# Reading a helical surface: an antibody Fv against a hemerythrin-like protein

An arginine, held in a loop between two helices, reaches toward both chains of the antibody discussed here. It belongs to a hemerythrin-like domain-containing protein from Pseudomonadota, the target of this study. Every structure and every binding outcome below comes from a prediction model, not from an experiment.

Target sequence: MAYFTWSEELRVGNSFIDSDHQKLISLVNRLHDAMAQGHGKDILGKIFDELIRYTREHFTREEEHMQKIRYADFAAHKQEHDKLIKDVVDLQSKFNAGNGMLSVQVSGFLRNWLVNHIMKTDTKLASALQAA

Starting antibody, heavy and light variable domains: VH: DVQLQESGPSLVKPSQTLSLTCSVTGDSISRRLWSWIRKFPGNRLEYMGYVNKFGLTNYNPSLKSRISITRDTSKNQYYLDLNSVTTEDTATYYCANGPAKYWGQGTLVTVSA VL: DIVLTQSPATLSVTPGNSVSLSCRASQSVENVLHWYQQKSHESPRLLIKYAKESISGIPSRFSGSGSGTDFTLSINSVETEDFGMYFCQQGFGDPFTFGGGTKLEIK

Predicted starting complex, target first:
């Protein structure tokens, strides 16, 4: 059983959003599994860096589509994106400096954030994109 | 215990609309993703599209100008409409959840003059 | 479309032996790959979801492995009830697609 199980209930019906979310979940699972297997800081750091990079790319794709359709809730949605990016970059900095030994907290935080963001915020975007 | 059953015509003439109903028991259709899948002669399967728990749809691009999937949560049913059918639409049509643990029995729909 | 190529097209096996069925994707589908069995005159039956996840009510002799582009369904100690068609399906890229199938038959 994967740590973060994809469920079709998380599928919002937009092709790139759903594909990106499934890939993000896969990256969260890779990070969690590497921690559970006792991999060292170098391996964990590489996986975490890839997760952050892909998250930025995903948020950029969503935000570009929001701008294209002049999405009414763009500012609020982007604020959620910016908050997560700040939080994960702060965690990355602590981890790289040897102050962040909170691997379980990171995978749990990301899982909870993604589920909440998808269910509450991305569903509204998917609905707006389908109507455009 | 979830059960799905397709209903609708077994014979449709070319250029008409194929309309099928999937009746679901044992779960609320508002809680899951529900799909239409068809199997052509020769054992080729095609995923036609779905309606998710939010009522949002996604259609196979090869069908998007002809396909509509809708639902009625009060009847616990969802529907397939496929417009402008040709003989190439002859297939066994299945309703299913996603990922498809539960399938209907399938209904053969033949398109011929 | 993401093409799923299943091999072999036909696999003959003596009951009691173990087999492996291959599904290769034309591009990565991450772990969003499902396996189905379909016997004559029956609806498909989900065996494995998300490449490796077991399904309640499916015998433990069925297992899945792989990720990305290369996936395997393994059947340990094939039973006579296992003969039929096997399909893989990806749910990562739109449209979702199925493989062409592998027929498992008695040797």
């Amino acid at each position: 059983m994967a740590y973060f199980t994809w469920s079709e209930e998380l599928r919002v019906g937009n092709s790139f959003i759903d594909s990106d979310h499934q890939k993000l979940i896969s990256l969260v699972n890779r990070l969690h599994d590497a921690m559970a297997q006792g991999h060292g800081k170098d391996i964990l750091g590489k996986i975490f860096d890839e997760l952050i990079r892909y998250t930025r790319e995903h948020f950029t794709r969503e935000e570009e589509h929001m701008q294209k359709i002049r999405y009414a809730d763009f500012a609020a949605h982007k604020q959620e994106h910016d908050k997560l990016i700040k939080d994960v970059v702060d965690l990355q900095s602590k981890f790289n400096a040897g102050n962040g030994m909170l691997s379980v907290q990171v995978s749990g935080f990301l899982r909870n954030w993604l589920v909440n963001h998808i269910m509450k915020t991305d569903t509204k975007l998917a609905s707006a994109l389908q109507a455009a | 215990d979830v059960q799905l059953q397709e209903s609708g015509p077994s014979l449709v003439k070319p250029s008409q609309t194929l309309s099928l109903t999937c009746s679901v028991t044992g779960d609320s259709i508002s809680r899951r993703l529900w799909s239409w899948i068809r199997k052509f002669p020769g054992n080729r399967l095609e995923y036609m599209g779905y309606v998710n728990k939010f009522g949002l749809t996604n259609y196979n691009p090869s069908l998007k100008s002809r396909i509509s999937i809708t639902r009625d949560t009060s009847k616990n049913q969802y529907y397939l409409d496929l417009n402008s059918v040709t003989t190439e639409d002859t297939a066994t049509y299945y309703c299913a959840n996603g990922p498809a643990k539960y399938w209907g029995q399938g209904t053969l729909v033949t398109v011929s003059a | 479309d993401i093409v799923l190529t299943q091999s072999p097209a036909t696999l003959s096996v003596t009951p009691g032996n173990s087999v492996s069925l291959s599904c290769r994707a034309s591009q990565s589908v991450e772990n969003v790959l499902h396996w189905y069995q379909q016997k004559s005159h029956e609806s498909p039956r989900l065996l494995i979801k998300y490449a490796k996840e077991s399904i309640s009510g499916i015998p433990s002799r069925f297992s899945g492995s792989g990720s990305g582009t290369d996936f395997t369904l393994s059947i340990n100690s094939v039973e006579t009830e296992d003969f039929g068609m096997y399909f893989c399906q990806q749910g990562f890229g739109d449209p979702f697609t199925f493989g062409g199938g592998t027929k498992l038959e008695i040797k």

Residues are numbered sequentially along each chain. The arginine is the target's Arg11. Acidic Glu8 and Glu9 lie just before it, and polar Ser15, Ser19 and Gln22 follow on the next helix. Farther along the chain, Met119, Thr123 and Ala126 offer a greasier patch. In the starting model, heavy Leu33 and Tyr50 and light Phe96 all rest against Arg11, while the side chain of heavy Asn52 hydrogen-bonds to the backbone of Arg11 and Val12. Light Phe92 covers Ser19 and Gln22, and heavy Phe54 covers Met119 and Thr123. This design is the first incumbent; each candidate below is compared with the incumbent of its moment.

## Heavy Arg31 to Trp, with light Gly93 to Ala

This candidate swaps heavy Arg31 in CDR-H1 for Trp and light Gly93 in CDR-L3 for Ala. It ranks worse, and the incumbent stays. Both original residues sit at the margin, Arg31 just within reach of the target's Glu9 and Gly93 of Ser19. Neither replacement is placed with confidence. Losing a positive charge near an acidic residue may contribute, but the pair cannot be separated.

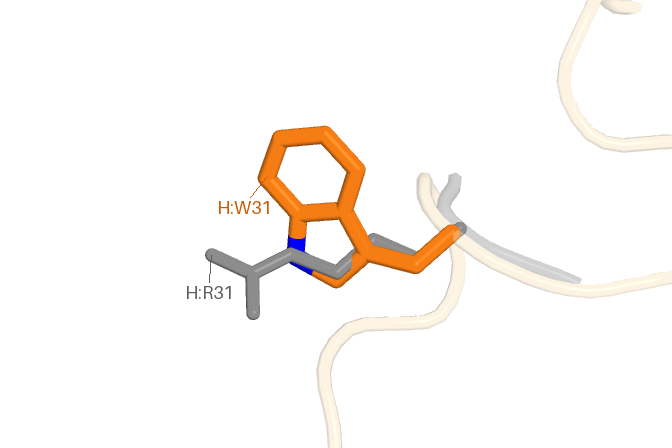
Heavy Arg31 to Trp, with the old side chain in gray and the new one in orange; no target residue, which would be blue, is close enough to be drawn. Dashes in these pictures mark polar contacts in a single prediction; the text goes by what most predictions agree on, which may be fewer bonds.

## Heavy Thr57 to Ala, with light Gly91 to Leu

Here heavy Thr57 in CDR-H2 becomes Ala and light Gly91 in CDR-L3 becomes Leu. The predicted effect is neutral, so the incumbent is unchanged. Thr57 hydrogen-bonds to the target's Gln130, and Gly91 to Arg11, each through its own backbone. Both bonds persist after the swaps, which probably explains the tolerance: the side chains are not what makes these contacts.

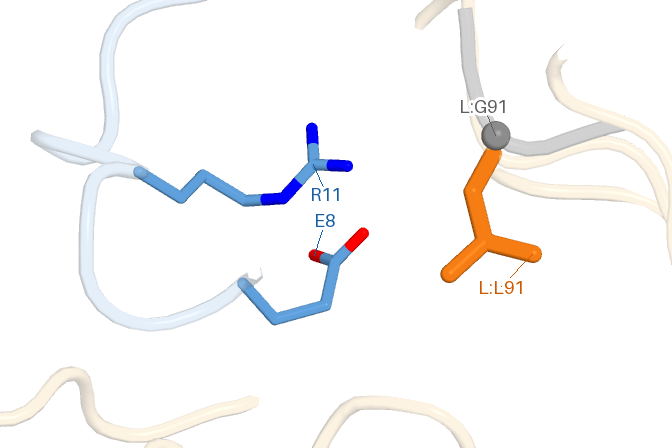
Light Gly91 to Leu, near the target's Glu8 and Arg11.

## Heavy Tyr50 to Phe

A single swap in CDR-H2 removes one hydroxyl group, turning heavy Tyr50 into Phe. It is predicted to diminish binding severely, and the incumbent stays. Tyr50 lies against the target's Arg11 and Gly13; Phe50 has no reliable placement there. Since the ring is kept, the polar hydroxyl presumably matters, although the listed contacts show no hydrogen bond from it.

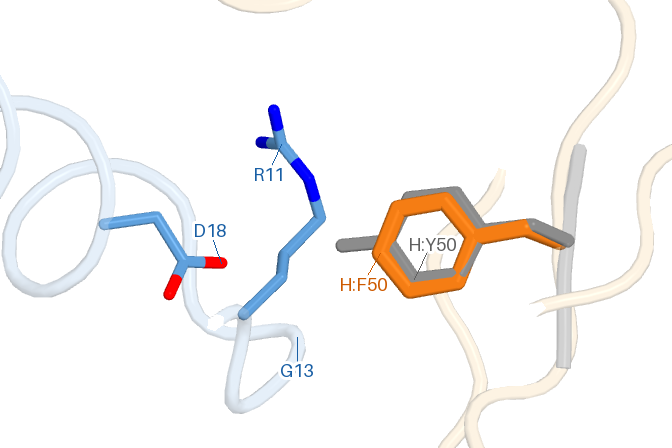
Heavy Tyr50 to Phe, with the target's Arg11, Gly13 and Asp18.

## Light Val32 to Ser

In CDR-L1, light Val32 gives way to the smaller, polar Ser. The swap ranks better and becomes the new incumbent. Val32 only rests against the target's Gln22, whereas Ser32 hydrogen-bonds to it. A polar side chain is likely a better match for Gln22 than an aliphatic one. Around it, light Phe92 shifts its backbone hydrogen bond from Ser19 to Gln22, and heavy Pro99 loses its contact with Glu8.

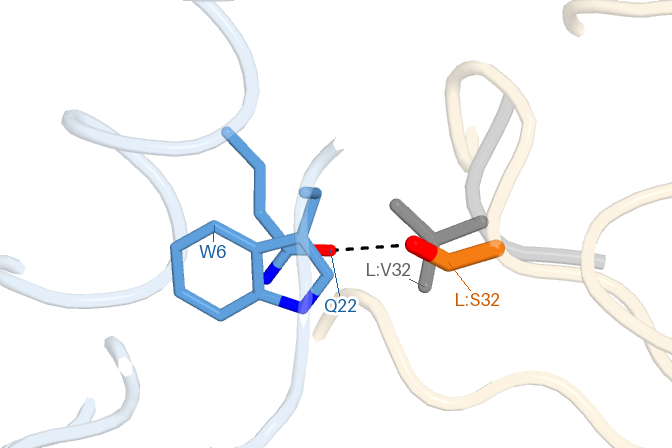
Light Val32 to Ser, with the target's Trp6 and Gln22.

## Light Tyr50 to Ile, with light Phe92 to Tyr

Two light-chain swaps come together: Tyr50 in CDR-L2 to Ile, and Phe92 in CDR-L3 to Tyr. Together they are expected to hurt binding, and the Ser32 design remains the incumbent. Ile50 still rests on the target's Trp6 but loses the hydrogen bond to Glu8, which an aliphatic side chain cannot make. Tyr92 still covers Ser19 and Gln22, without the backbone hydrogen bond to Gln22. Either loss could be responsible.

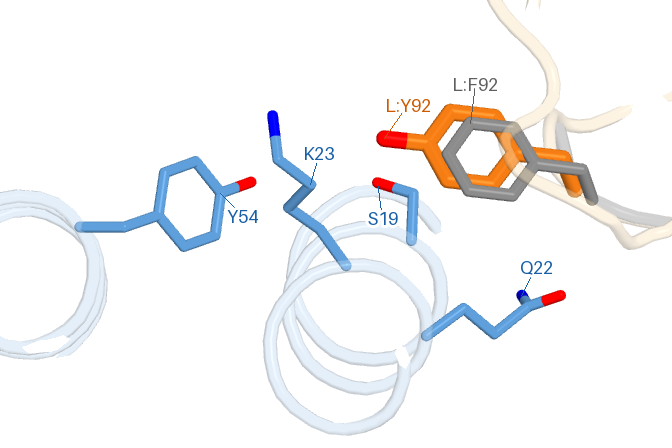
Light Phe92 to Tyr, with the target's Ser19, Gln22, Lys23 and Tyr54.

## Light Ser32 to Gly, with light Asp94 to Tyr

This candidate changes light Ser32 to Gly and light Asp94, in CDR-L3, to Tyr. It ranks far worse, leaving the incumbent in place. Ser32 gives up its hydrogen bond to the target's Gln22, as glycine has no side chain to offer one. Asp94 had rested against Ser15, with the like charge of Asp18 nearby; Tyr94 relieves that repulsion but finds no dependable position. The share of each swap is unknown.

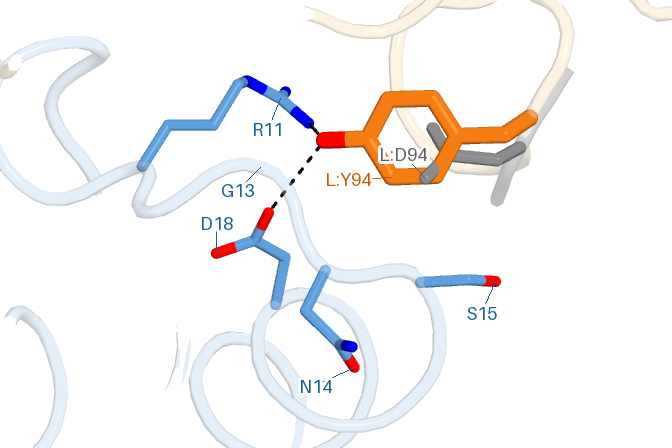
Light Asp94 to Tyr, with the target's Arg11, Gly13, Asn14, Ser15 and Asp18.

## Light Lys52 to Met, with light Phe92 to Ser

Light Lys52 in CDR-L2 becomes Met, and light Phe92 becomes Ser. The predicted effect is strongly negative, and the incumbent stands. Position 52 has no lasting contact with the target before or after. At position 92, the ring that covered Ser19 and Gln22 is replaced by a side chain that hardly reaches them. Serine is probably too small to fill the space, though the pairing leaves some doubt.

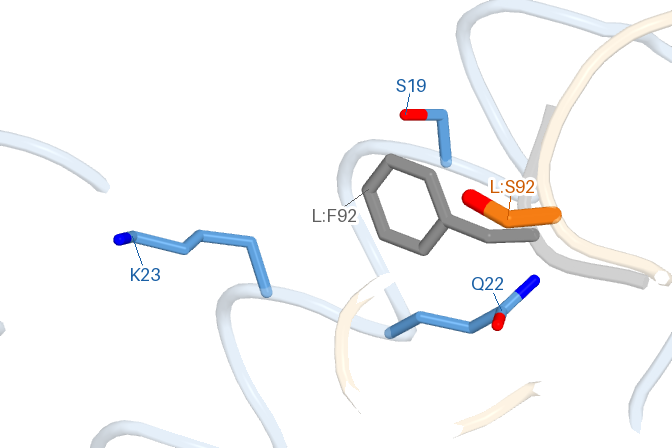
Light Phe92 to Ser, with the target's Ser19, Gln22 and Lys23.

## Heavy Phe54 to Tyr

Heavy Phe54, in CDR-H2, gains a hydroxyl by becoming Tyr. The candidate is predicted to bind about as well as the incumbent, which is kept. Phe54 rests on the target's Met119 and Thr123. Tyr54 keeps Thr123, gives up Met119 and gains a side-chain hydrogen bond to the backbone of Glu9. The polar gain may simply offset the lost greasy contact.

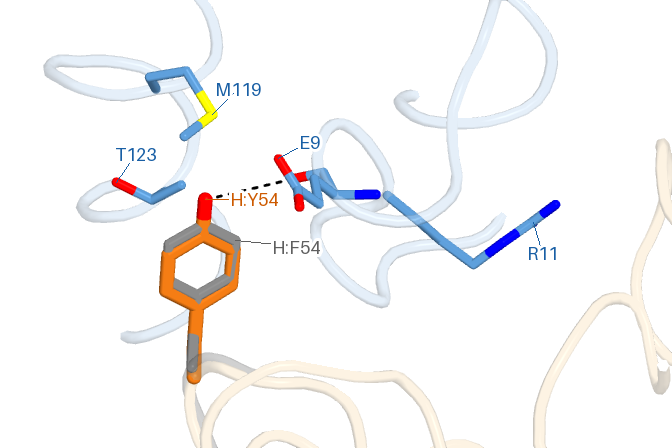
Heavy Phe54 to Tyr, with the target's Glu9, Arg11, Met119 and Thr123.

## Heavy Asn52 to Gly, with light Phe96 to Trp

Heavy Asn52 is cut back to Gly while light Phe96, in CDR-L3, is enlarged to Trp. Binding is predicted to drop sharply, so the incumbent stays. Asn52 had used its side chain to hydrogen-bond with the backbone of the target's Arg11 and Val12, something glycine cannot do. Phe96 had rested on Arg11, but the larger Trp96 is not confidently placed. Both swaps disturb the surroundings of Arg11, and neither is tested alone.

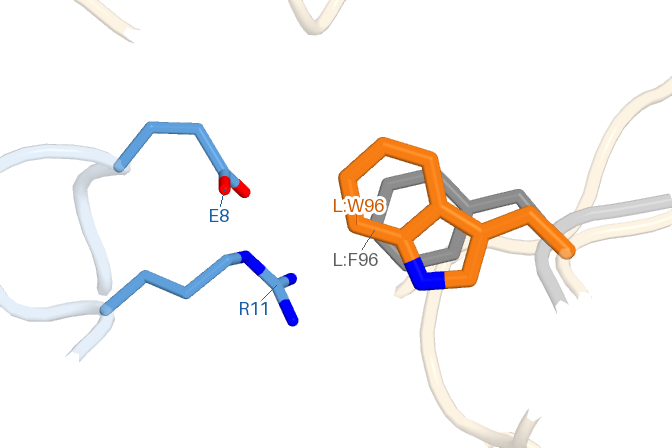
Light Phe96 to Trp, with the target's Glu8 and Arg11.

## Heavy Gly98 to Phe, with light Phe92 to Leu

Heavy Gly98, in CDR-H3, becomes Phe, and light Phe92 becomes Leu. The pair ranks worse than the incumbent and is dropped. Phe98 gains a contact with the target's Glu8 that glycine scarcely had. Leu92 still covers Ser19 and Gln22 but loses the backbone hydrogen bond to Gln22. An aromatic ring against a charged glutamate may be a poor exchange, but the contacts do not settle which swap costs more.

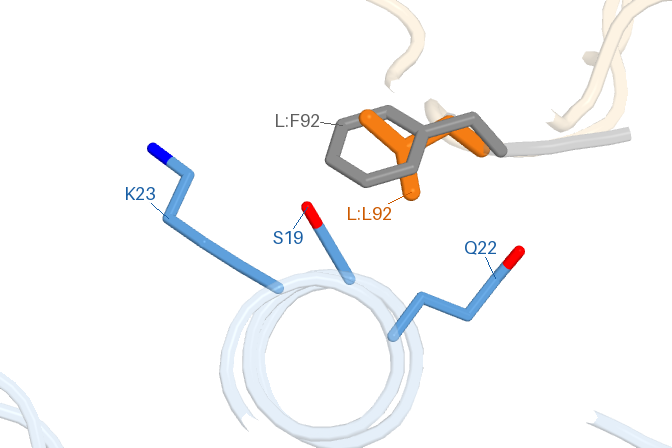
Light Phe92 to Leu, with the target's Ser19, Gln22 and Lys23.

## Light Glu30 to Leu, with light Gly91 to Ser

In CDR-L1, light Glu30 becomes Leu; in CDR-L3, light Gly91 becomes Ser. The combination is predicted to boost binding and replaces the incumbent. Glu30 had touched the target's Lys23 and hydrogen-bonded to Ser26; Leu30 instead rests on Gln22 and Lys23. Ser91 keeps the backbone hydrogen bond to Arg11. Nearby, light Phe92 regains its backbone bond to Ser19, and light Asp94 a hydrogen bond to Ser15. Why giving up a negative charge beside Lys23 should help is not clear from the contacts, and the credit stays shared.

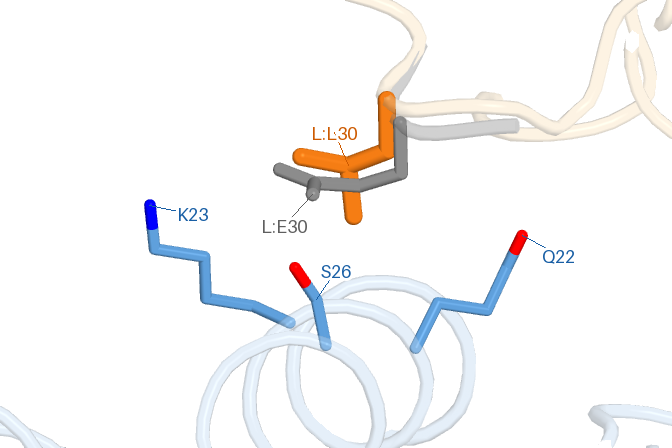
Light Glu30 to Leu, with the target's Gln22, Lys23 and Ser26.

## Heavy Lys53 to Tyr, with light Phe96 to Asp

Heavy Lys53, in CDR-H2, becomes Tyr, and light Phe96 becomes Asp. This candidate ranks far worse, and the incumbent with Leu30 and Ser91 is retained. Lys53 had lain against the target's Glu9, and Phe96 against Arg11; neither replacement settles in the model. Losing the positive charge beside Glu9 is one plausible cost, but the effect cannot be divided between the swaps.

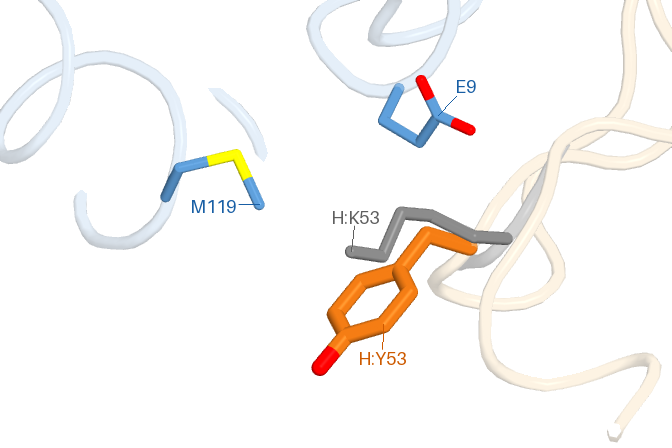
Heavy Lys53 to Tyr, with the target's Glu9 and Met119.

## Heavy Leu33 to Glu, with heavy Phe54 to His

Two heavy-chain swaps are joined: Leu33 in CDR-H1 to Glu, and Phe54 to His. They are expected to hurt binding badly, and the incumbent holds. Glu33 does form a salt bridge with the target's Arg11, yet Leu33's contact with Glu8 is gone. His54 keeps Thr123 but not Met119. Placing a new acid close to the target's own acidic residues may outweigh the salt bridge, though His54 could share the blame.

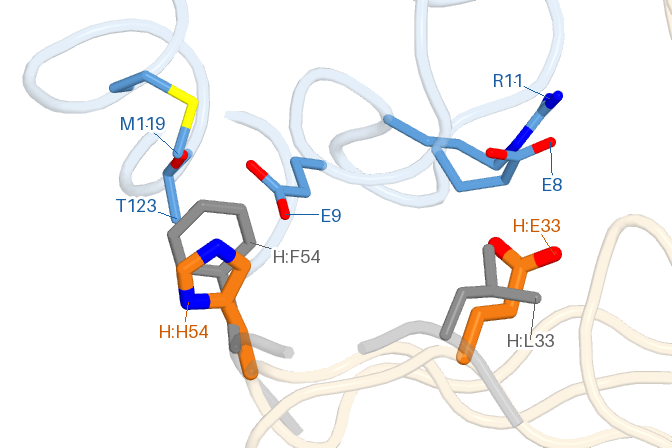
Heavy Leu33 to Glu and heavy Phe54 to His, with the target's Glu8, Glu9, Arg11, Met119 and Thr123.

## Heavy Pro99 to Asp, with light Phe96 to Lys

Heavy Pro99, in CDR-H3, becomes Asp, and light Phe96 becomes Lys. The pair ranks better and takes over as the incumbent. Position 99 only grazes the target's Glu8 before and after. Lys96 trades Phe96's contact with Arg11 for a salt bridge to Glu8, and that attraction may outweigh the like charge of Arg11 close by. Heavy Arg32 and Leu33 also gain contacts with Glu9, while light Tyr50 loses its hydrogen bond to Glu8. Lys96 has the clearer new contact, but Asp99 is not tested apart from it.

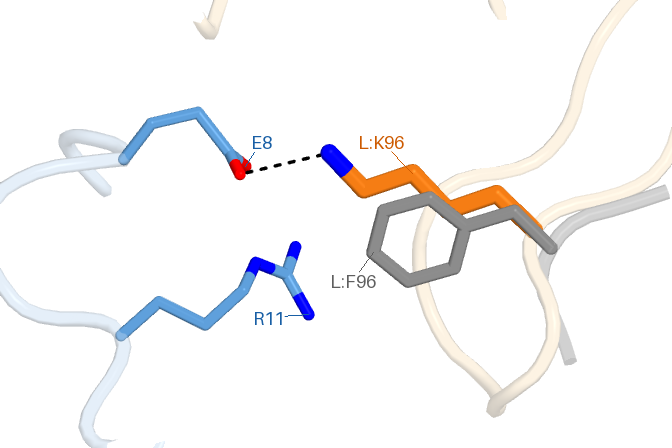
Light Phe96 to Lys, with the target's Glu8 and Arg11.

## The overall best

The last incumbent is the overall best, and it ranks far better than the starting design. It carries light Leu30, Ser32, Ser91 and Lys96 and heavy Asp99, and its interface is modelled with confidence.

Final antibody, heavy and light variable domains: VH: DVQLQESGPSLVKPSQTLSLTCSVTGDSISRRLWSWIRKFPGNRLEYMGYVNKFGLTNYNPSLKSRISITRDTSKNQYYLDLNSVTTEDTATYYCANGDAKYWGQGTLVTVSA VL: DIVLTQSPATLSVTPGNSVSLSCRASQSVLNSLHWYQQKSHESPRLLIKYAKESISGIPSRFSGSGSGTDFTLSINSVETEDFGMYFCQQSFGDPKTFGGGTKLEIK

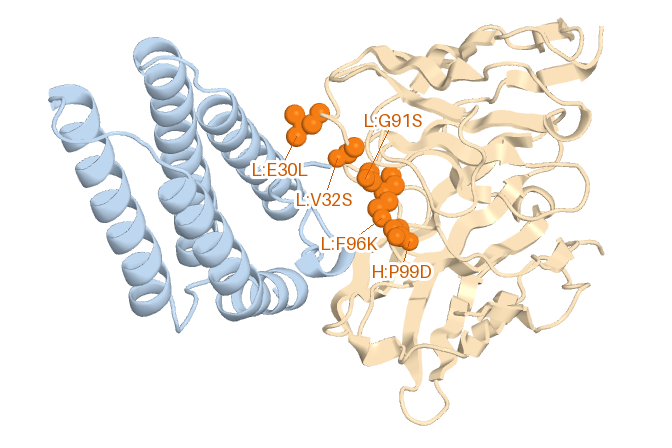
The whole final complex, with the target in pale blue, the binder in pale orange and the side chains that differ from the start as orange spheres.

## What this target wants from a binder

Around the target's Arg11, the predictions favor heavy Tyr50 with its hydroxyl intact, the one requirement here shown by a single swap with a large loss. Heavy Asn52 likely needs a side chain able to hydrogen-bond to the loop's backbone, though Gly was tried only in company.

Beside Gln22, a small polar residue at light 32 is favored: Ser beats Val on its own. Light 92 appears to want Phe, since Tyr, Leu and Ser all appear in weaker candidates, each alongside another swap. At heavy 54, Phe and Tyr are predicted to serve equally well; His is doubtful.

Near Glu8 and Glu9, positive charge looks useful, with Lys at light 96 and heavy 53. An acid at heavy 33 is best avoided even though it can pair with Arg11, whereas Asp at heavy 99, barely in contact, is tolerated in the best design. Leu at light 30 is favored only as part of a pair. Heavy 57 and light 91 bind through their backbones, so their side chains leave more freedom.